# Side-chain swaps in a minibinder against a histidine kinase

The target, a histidine kinase sequence from Spirochaetota that may cover just one domain: MNSSAQSCVLIVEDEDSIRLTLRDYLKNKGYNVIVASDGVGAIKQLLDNDVALIVSDYRMDTLGGDYWIRFLKEYCRDKRVIITSGFLKPEFPIPFPVLYKPFDYSELERMIAEALRGNGVGQ

The starting design, a 93-residue minibinder: SSNSNLTPSDRVLIEFLQAASRDMRKLRRKAESEEGVDEEDLEELERRVRRLVEEFREEFAKKGGDPDMADFIEKMILEMVRDLKEEMRRLMQ

The target site includes a helical stretch carrying Val40, Ile43, Lys44, Leu47 and Asp48, another carrying Tyr67, Arg70, Phe71, Glu74 and Tyr75, and loop residues Asp38, Asp61, Thr62 and Leu63. The binder meets the first stretch with its N-terminal loop and helix 1, and the second with helix 3.

All structures and binding outcomes here come from computation, and none is measured. Every swap is made in the binder, and each variant is built on and compared with the reference, the best design up to that point. Target residues are always identified as such.

## Leucine 17 to phenylalanine, aspartate 83 to threonine

The predicted verdict on this pair is strongly destabilizing for binding. In the reference, Leu17 of helix 1 rests against the target's Val40 and Ile43, while Asp83 of helix 3 hydrogen-bonds to the target's Tyr67. The variant has no dependable binding pose. The ring may be too bulky, or threonine may fail to replace the carboxylate.

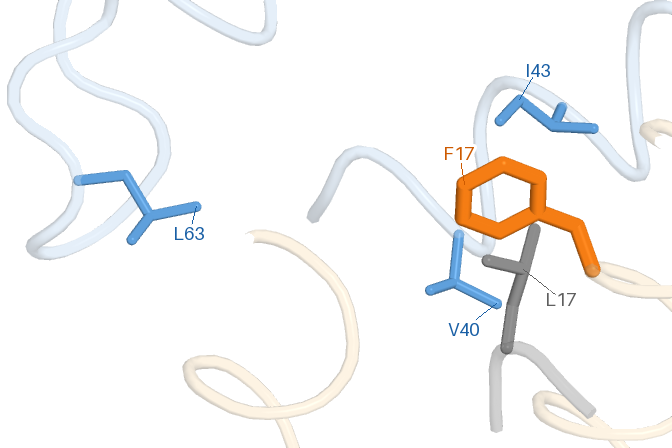
Leucine 17 to phenylalanine near target Val40, Ile43 and Leu63, with the old side chain gray, the new one orange and target residues blue. Throughout, dashed lines are the polar contacts of just the one model drawn; the text counts only contacts that most of the models share.

## Isoleucine 14 to valine

Against the target, the valine form is predicted to perform on a par with the reference. Ile14 in helix 1 touches the target's Ile43, Lys44 and Leu47, whereas the shorter valine reaches only Lys44. The lost contacts apparently matter little. Isoleucine stays.

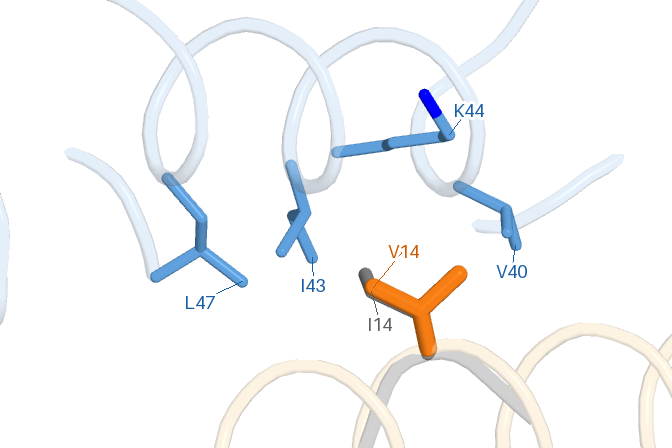
Isoleucine 14 to valine, with target Val40, Ile43, Lys44 and Leu47.

## Aspartate 83 to leucine

Benchmarked against the reference, this variant ranks far lower for predicted binding. Leucine resembles aspartate in shape but cannot accept a hydrogen bond from the target's Tyr67, and no reliable complex emerges. This single swap suggests that the polar contact matters.

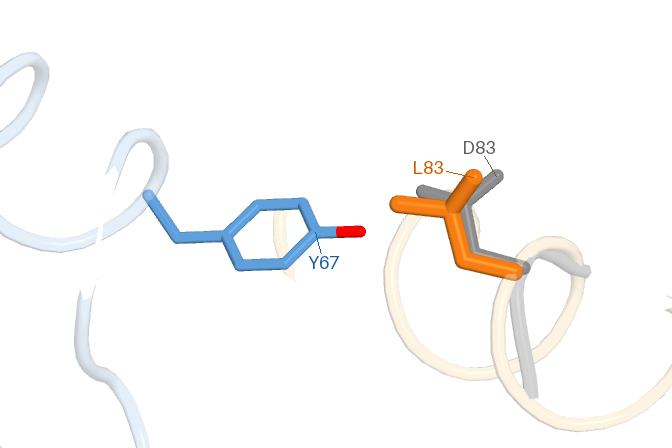
Aspartate 83 to leucine, overlaid on the reference pose beside target Tyr67.

## Glutamate 79 to alanine, methionine 80 to leucine

Together, these helix 3 swaps are computed to be strongly destabilizing for binding. Glu79 forms a salt bridge with the target's Arg70, and Met80 lies against the target's Leu63 and Tyr67. The variant's placement is uncertain. Alanine removes the charge and leucine introduces a branch, but their effects cannot be separated.

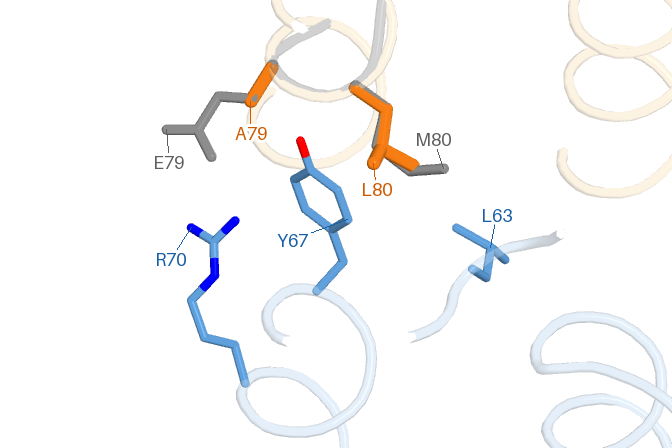
Glutamate 79 to alanine and methionine 80 to leucine, overlaid on the reference pose with target Leu63, Tyr67 and Arg70.

## Methionine 80 to phenylalanine

The phenylalanine form is expected to perform far worse than the reference. Methionine can bend to fit against the target's Leu63 and Tyr67, and a rigid ring may be unable to follow. No convincing pose is found, so hydrophobicity alone seems insufficient here.

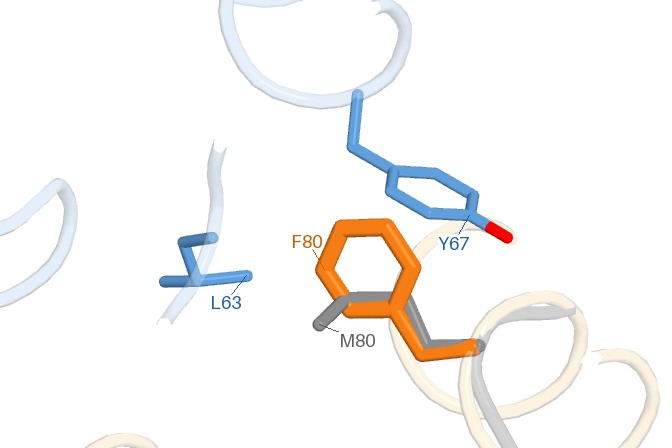
Methionine 80 to phenylalanine, superposed on the reference pose with target Leu63 and Tyr67.

## Glutamate 79 to arginine

This variant ranks far below the reference for predicted binding. The swap puts a positive charge where glutamate pairs with the target's Arg70, and the binder no longer docks reliably. Losing the salt bridge, perhaps with added repulsion, is a likely cause.

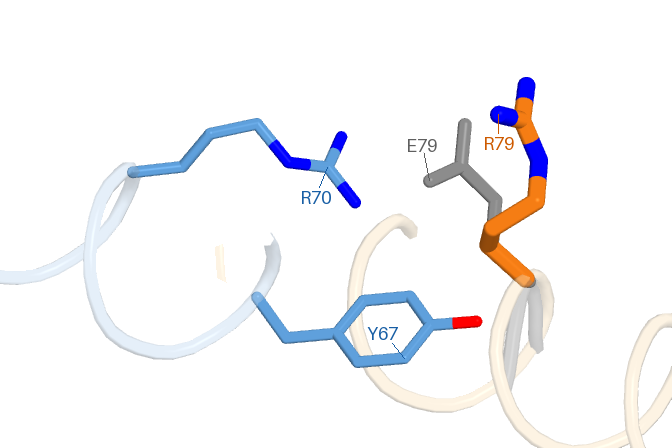
Glutamate 79 to arginine, overlaid on the reference pose with target Tyr67 and Arg70.

## Serine 4 to threonine

The computed verdict on this swap is roughly neutral for binding. Ser4 in the N-terminal loop hydrogen-bonds to the target's Asp48, and threonine, which also has a hydroxyl, does likewise. The extra methyl brings no evident benefit, so serine stays.

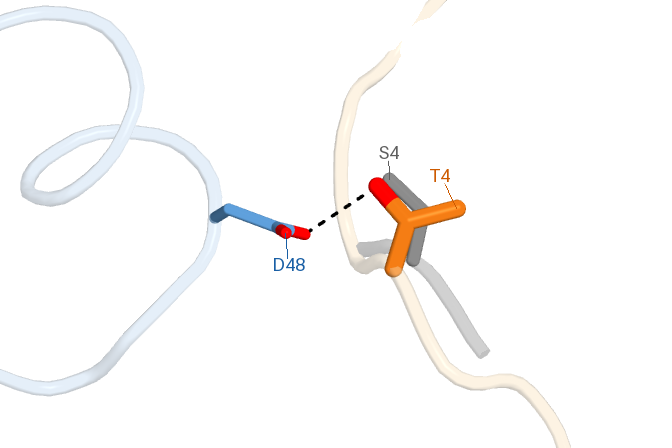
Serine 4 to threonine, beside target Asp48.

## Serine 4 to methionine, serine 21 to phenylalanine

Against the target, this form is predicted to perform far worse than the reference. Methionine lacks the hydroxyl that Ser4 offers the target's Asp48. Ser21 in helix 1 only grazes the target's Val40 and Thr62, but the gap may be too small for a ring. Either swap could explain why no trustworthy pose remains.

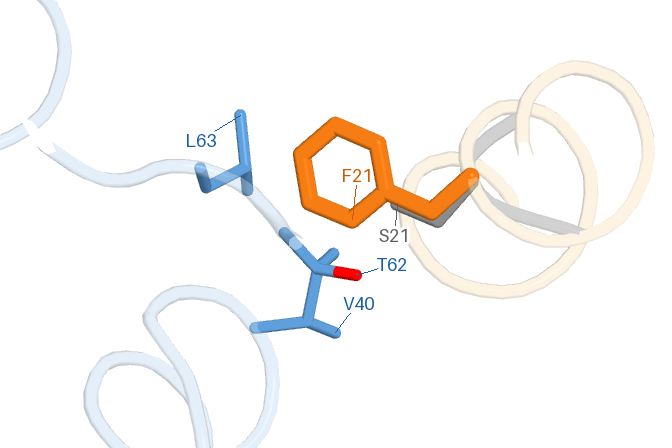
Serine 21 to phenylalanine, overlaid on the reference pose with target Val40, Thr62 and Leu63.

## Serine 21 to lysine, methionine 76 to glutamate

Set against the reference, this variant ranks far lower for predicted binding and lacks a settled pose. Lysine brings a long, charged chain near the target's Val40 and Thr62. Glutamate puts a charge where Met76 of helix 3 covers the target's Leu63 and Tyr67. Burying either charge could be costly.

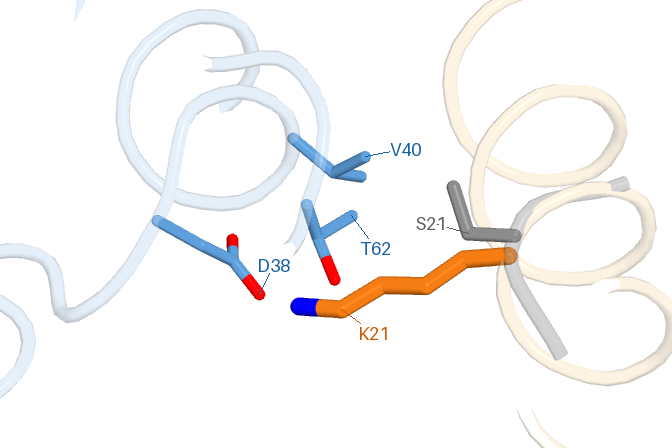
Serine 21 to lysine, superposed on the reference pose with target Asp38, Val40 and Thr62.

## Aspartate 83 to tyrosine

In the model, this swap is strongly destabilizing for binding, and the complex becomes uncertain. Tyrosine can hydrogen-bond, but its uncharged hydroxyl sits much farther from the backbone than aspartate's oxygens. Taken with the leucine and threonine variants, this suggests that the target's Tyr67 suits a short carboxylate partner.

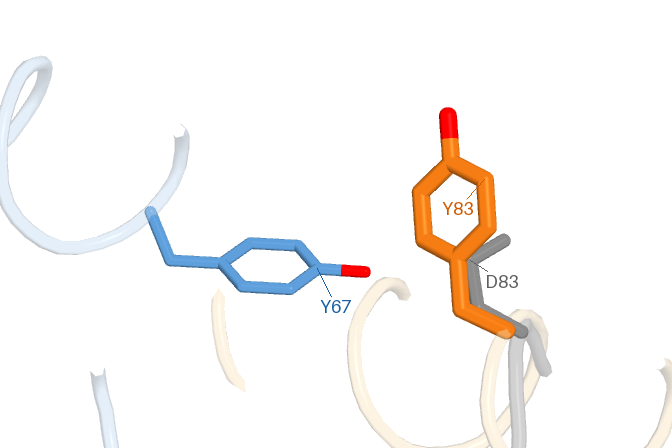
Aspartate 83 to tyrosine, overlaid on the reference pose beside target Tyr67.

## Leucine 6 to tyrosine

The tyrosine form is predicted to perform worse than the reference. Leu6 in the N-terminal loop leans on the target's Leu47 and Asp48. Tyrosine keeps those contacts and adds hydrogen bonds to the target's Lys44 and Asp48, while Glu79 gains a backbone hydrogen bond with the target's Tyr67.

However, Ser4 loses its bond to the target's Asp48, and Ile14 loses touch with the target's Ile43. The ring may shift the fit enough to outweigh the new bonds.

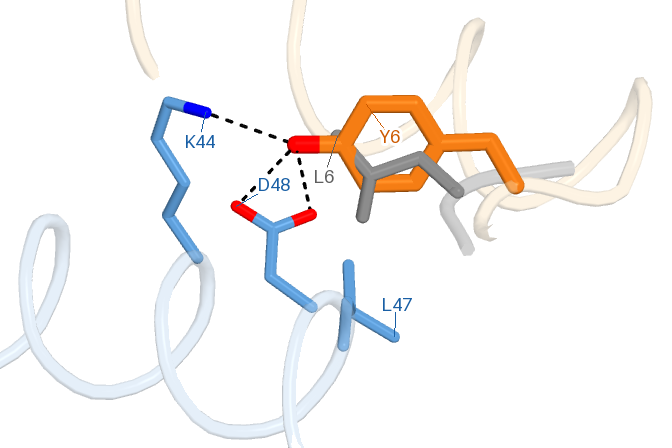
Leucine 6 to tyrosine, with target Lys44, Leu47 and Asp48.

## Glutamate 34 to proline, methionine 80 to glutamine

Benchmarked against the reference, this variant ranks far higher for predicted binding and becomes the new reference. Gln80 keeps methionine's contact with the target's Tyr67 and hydrogen-bonds to the backbone of the target's Leu63, where methionine only nestled against that residue. Elsewhere, Ser21 gains a hydrogen bond to the target's Thr62, and Ser4 loses its bond to the target's Asp48.

Glutamine is unbranched until its tip, so it may fit much as methionine does while supplying a polar partner. Position 34 makes no lasting target contact in either form, though proline could stiffen its loop. Neither swap can take the credit alone.

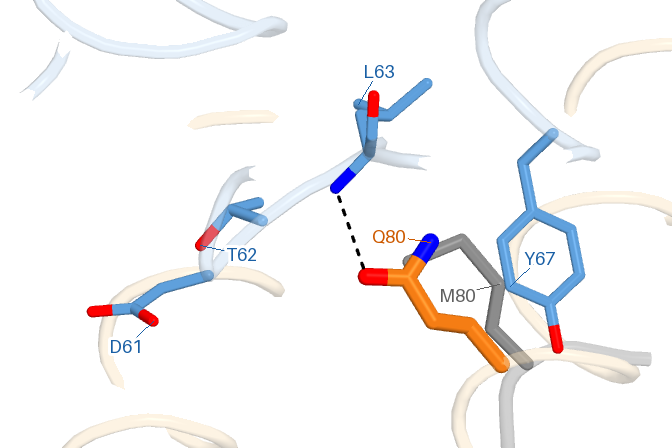
Methionine 80 to glutamine, with target Asp61, Thr62, Leu63 and Tyr67.

## Serine 21 to threonine

The predicted verdict is stabilizing for binding, and Thr21 joins Pro34 and Gln80 in the reference. Serine touches and hydrogen-bonds to the target's Thr62. Threonine gives up that bond but sits against both Val40 and Thr62 of the target. Its methyl plausibly fills a small gap, one that phenylalanine or lysine might overfill.

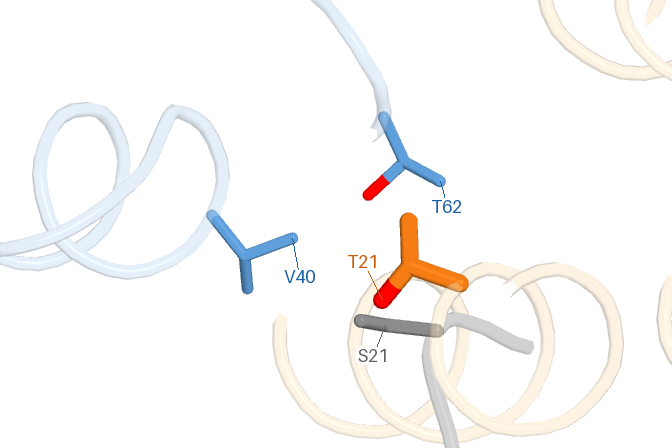
Serine 21 to threonine, with target Val40 and Thr62.

## Methionine 76 to valine

Against the target, the valine form is expected to perform far worse than the reference. Both side chains touch the target's Tyr67, so the contacts do not explain the drop. Valine is shorter and less suited to a helix, and either property might contribute.

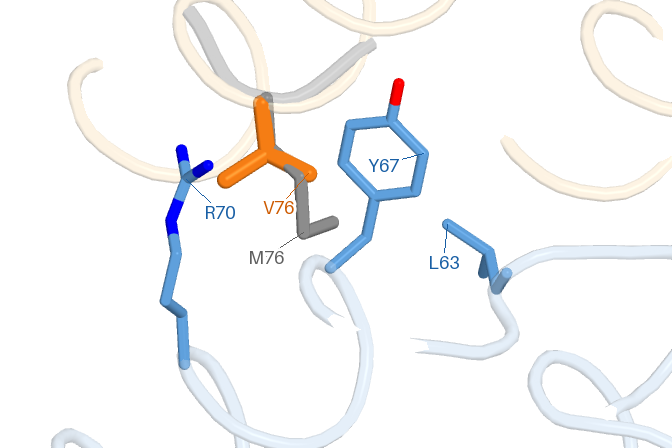
Methionine 76 to valine, with target Leu63, Tyr67 and Arg70.

## Serine 2 to aspartate

This variant ranks above the reference for predicted binding, so Asp2 is carried forward. Neither residue at this loop position holds a steady target contact, but Ser4 regains its hydrogen bond to the target's Asp48. The effect may be indirect, through the conformation of the loop.

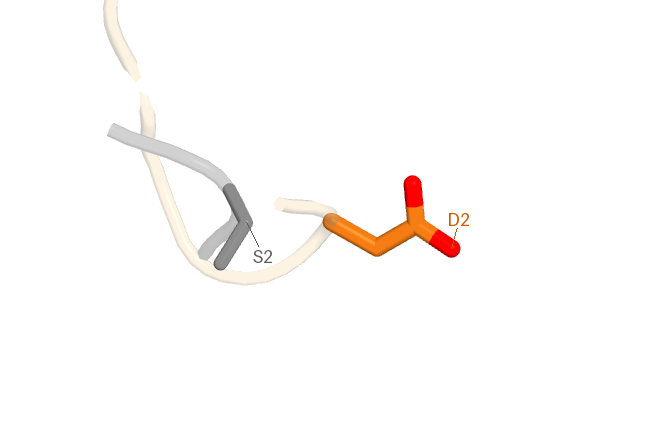
Serine 2 to aspartate, with the old binder overlaid on the new pose and no target residue near enough to draw.

## Glutamine 80 to glutamate

This swap is modelled as strongly destabilizing for binding, with no dependable pose. In the current reference, Gln80 lies against the target's Leu63 and Tyr67. Glutamate has nearly the same shape but is charged and lacks the amide donor. Since methionine is tolerated here, the charge is the likelier problem.

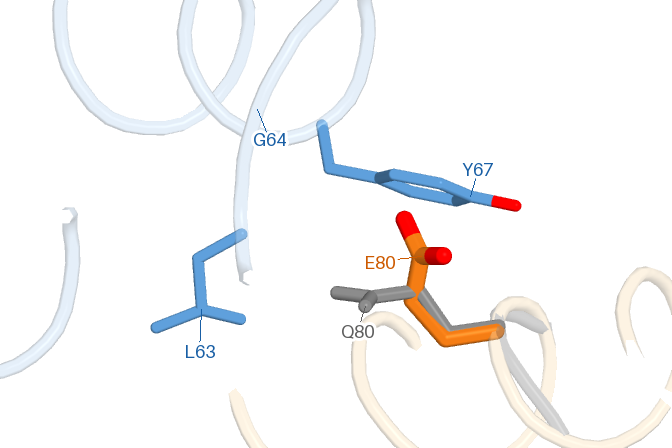
Glutamine 80 to glutamate, overlaid on the reference pose with target Leu63, Gly64 and Tyr67.

## Asparagine 5 to glutamine, methionine 69 to arginine

This form is predicted to perform far worse than the reference and cannot be placed reliably. Asn5 in the N-terminal loop touches the target's Asp48 and hydrogen-bonds with it through both partners' backbones. Met69 of helix 3 rests on the target's Tyr75 and makes a backbone hydrogen bond with it. Glutamine's extra length or arginine's charge could upset these opposite ends of the interface.

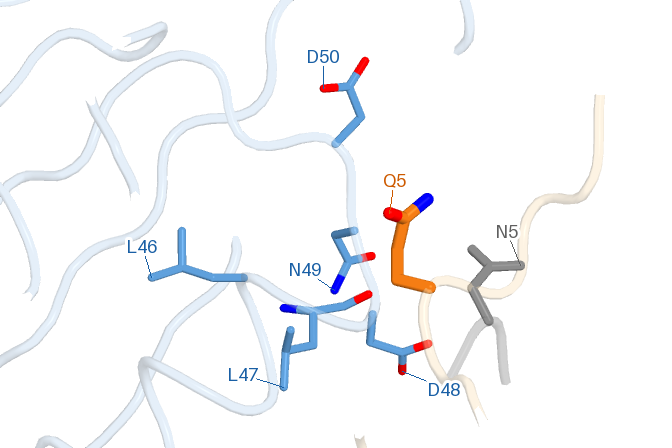
Asparagine 5 to glutamine, superposed on the reference pose with target Leu46, Leu47, Asp48, Asn49 and Asp50.

## Isoleucine 14 to aspartate, phenylalanine 72 to aspartate

Compared with the reference, this variant ranks far lower for predicted binding, and its pose is uncertain. Ile14 covers the target's Ile43, Lys44 and Leu47, while Phe72 of helix 3 lies among the target's Arg70, Phe71, Glu74 and Tyr75. Both swaps replace hydrophobic bulk with a short, charged group, a loss that the nearby positive charges probably cannot offset.

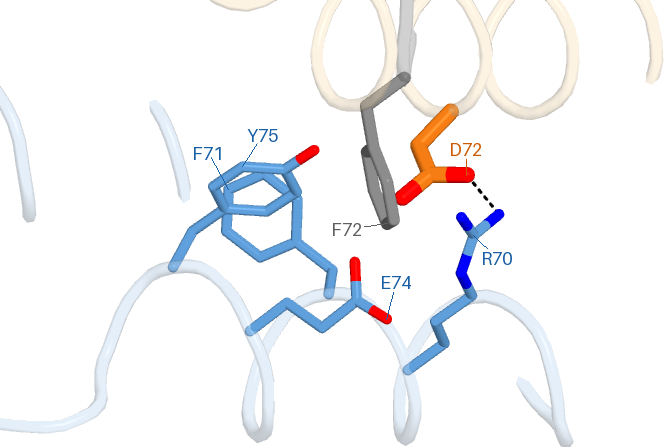
Phenylalanine 72 to aspartate, with target Arg70, Phe71, Glu74 and Tyr75.

## Leucine 6 to tryptophan, phenylalanine 72 to tyrosine

The computed verdict on this pair is strongly destabilizing for binding, with no convincing pose. Leu6 now contacts the target's Lys44, Leu47 and Asp48, and tryptophan may crowd them, consistent with the tyrosine result at position 6. Tyr72 adds a hydroxyl to the ring that sits by the target's Phe71 and Tyr75, which could also contribute.

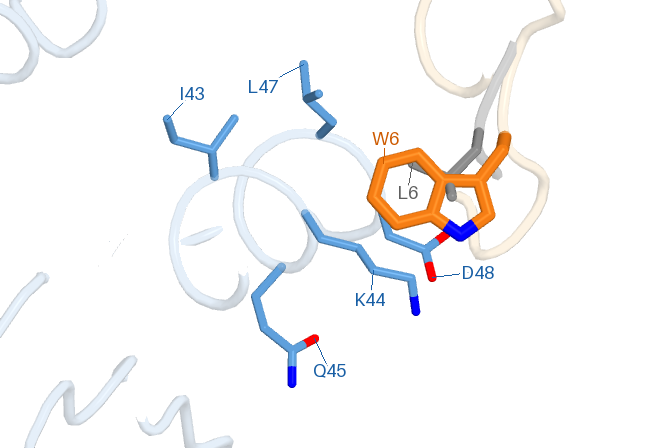
Leucine 6 to tryptophan, overlaid on the reference pose with target Ile43, Lys44, Gln45, Leu47 and Asp48.

## The resulting design

The best design overall: SDNSNLTPSDRVLIEFLQAATRDMRKLRRKAESPEGVDEEDLEELERRVRRLVEEFREEFAKKGGDPDMADFIEKMILEQVRDLKEEMRRLMQ

It carries serine 2 to aspartate, serine 21 to threonine, glutamate 34 to proline and methionine 80 to glutamine. Its predicted binding is far better than the starting design's, and its interface is modelled with confidence. Here Thr21 also reaches the target's Leu63, and Arg25 forms a salt bridge with the target's Asp38 and a hydrogen bond with the target's Thr62.

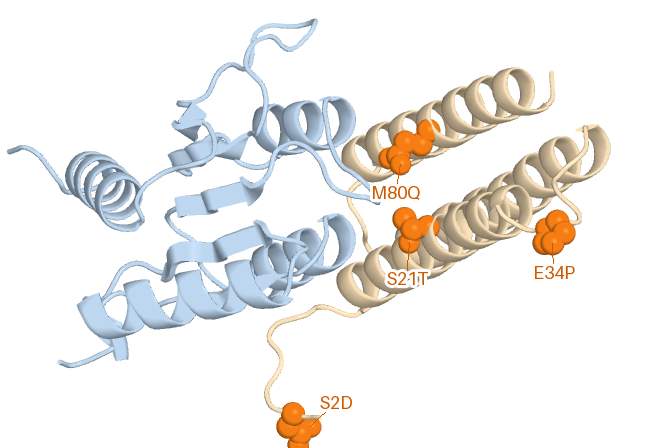
The final complex, with the target pale blue, the binder pale orange and side chains that differ from the start as orange spheres.

## What this target wants from a binder

Around the target's Leu63, Tyr67 and Arg70, the predictions favor a closely matched helix 3: methionine at 76, a flexible, uncharged side chain at 80, and carboxylates at 79 and 83. Glutamine at 80 features in the best design, though its gain comes jointly with Pro34. Met69 and Phe72 cover the target's Tyr75 end and are worth keeping, although they change only in paired swaps.

Along the target's Val40 to Asp48, the predictions favor moderate aliphatic side chains: leucine at 6, isoleucine or valine at 14, and probably leucine at 17. Threonine suits position 21, serine or threonine suits position 4, and Asn5 holds the target's Asp48. Aspartate at 2 appears to help without a steady contact.

The predictions disfavor aromatic rings at 6, 80 and 83, leucine at 83, valine at 76, a positive charge at 79 and a negative one at 80. Paired swaps also caution against long or bulky residues at 21 and charges on the hydrophobic face.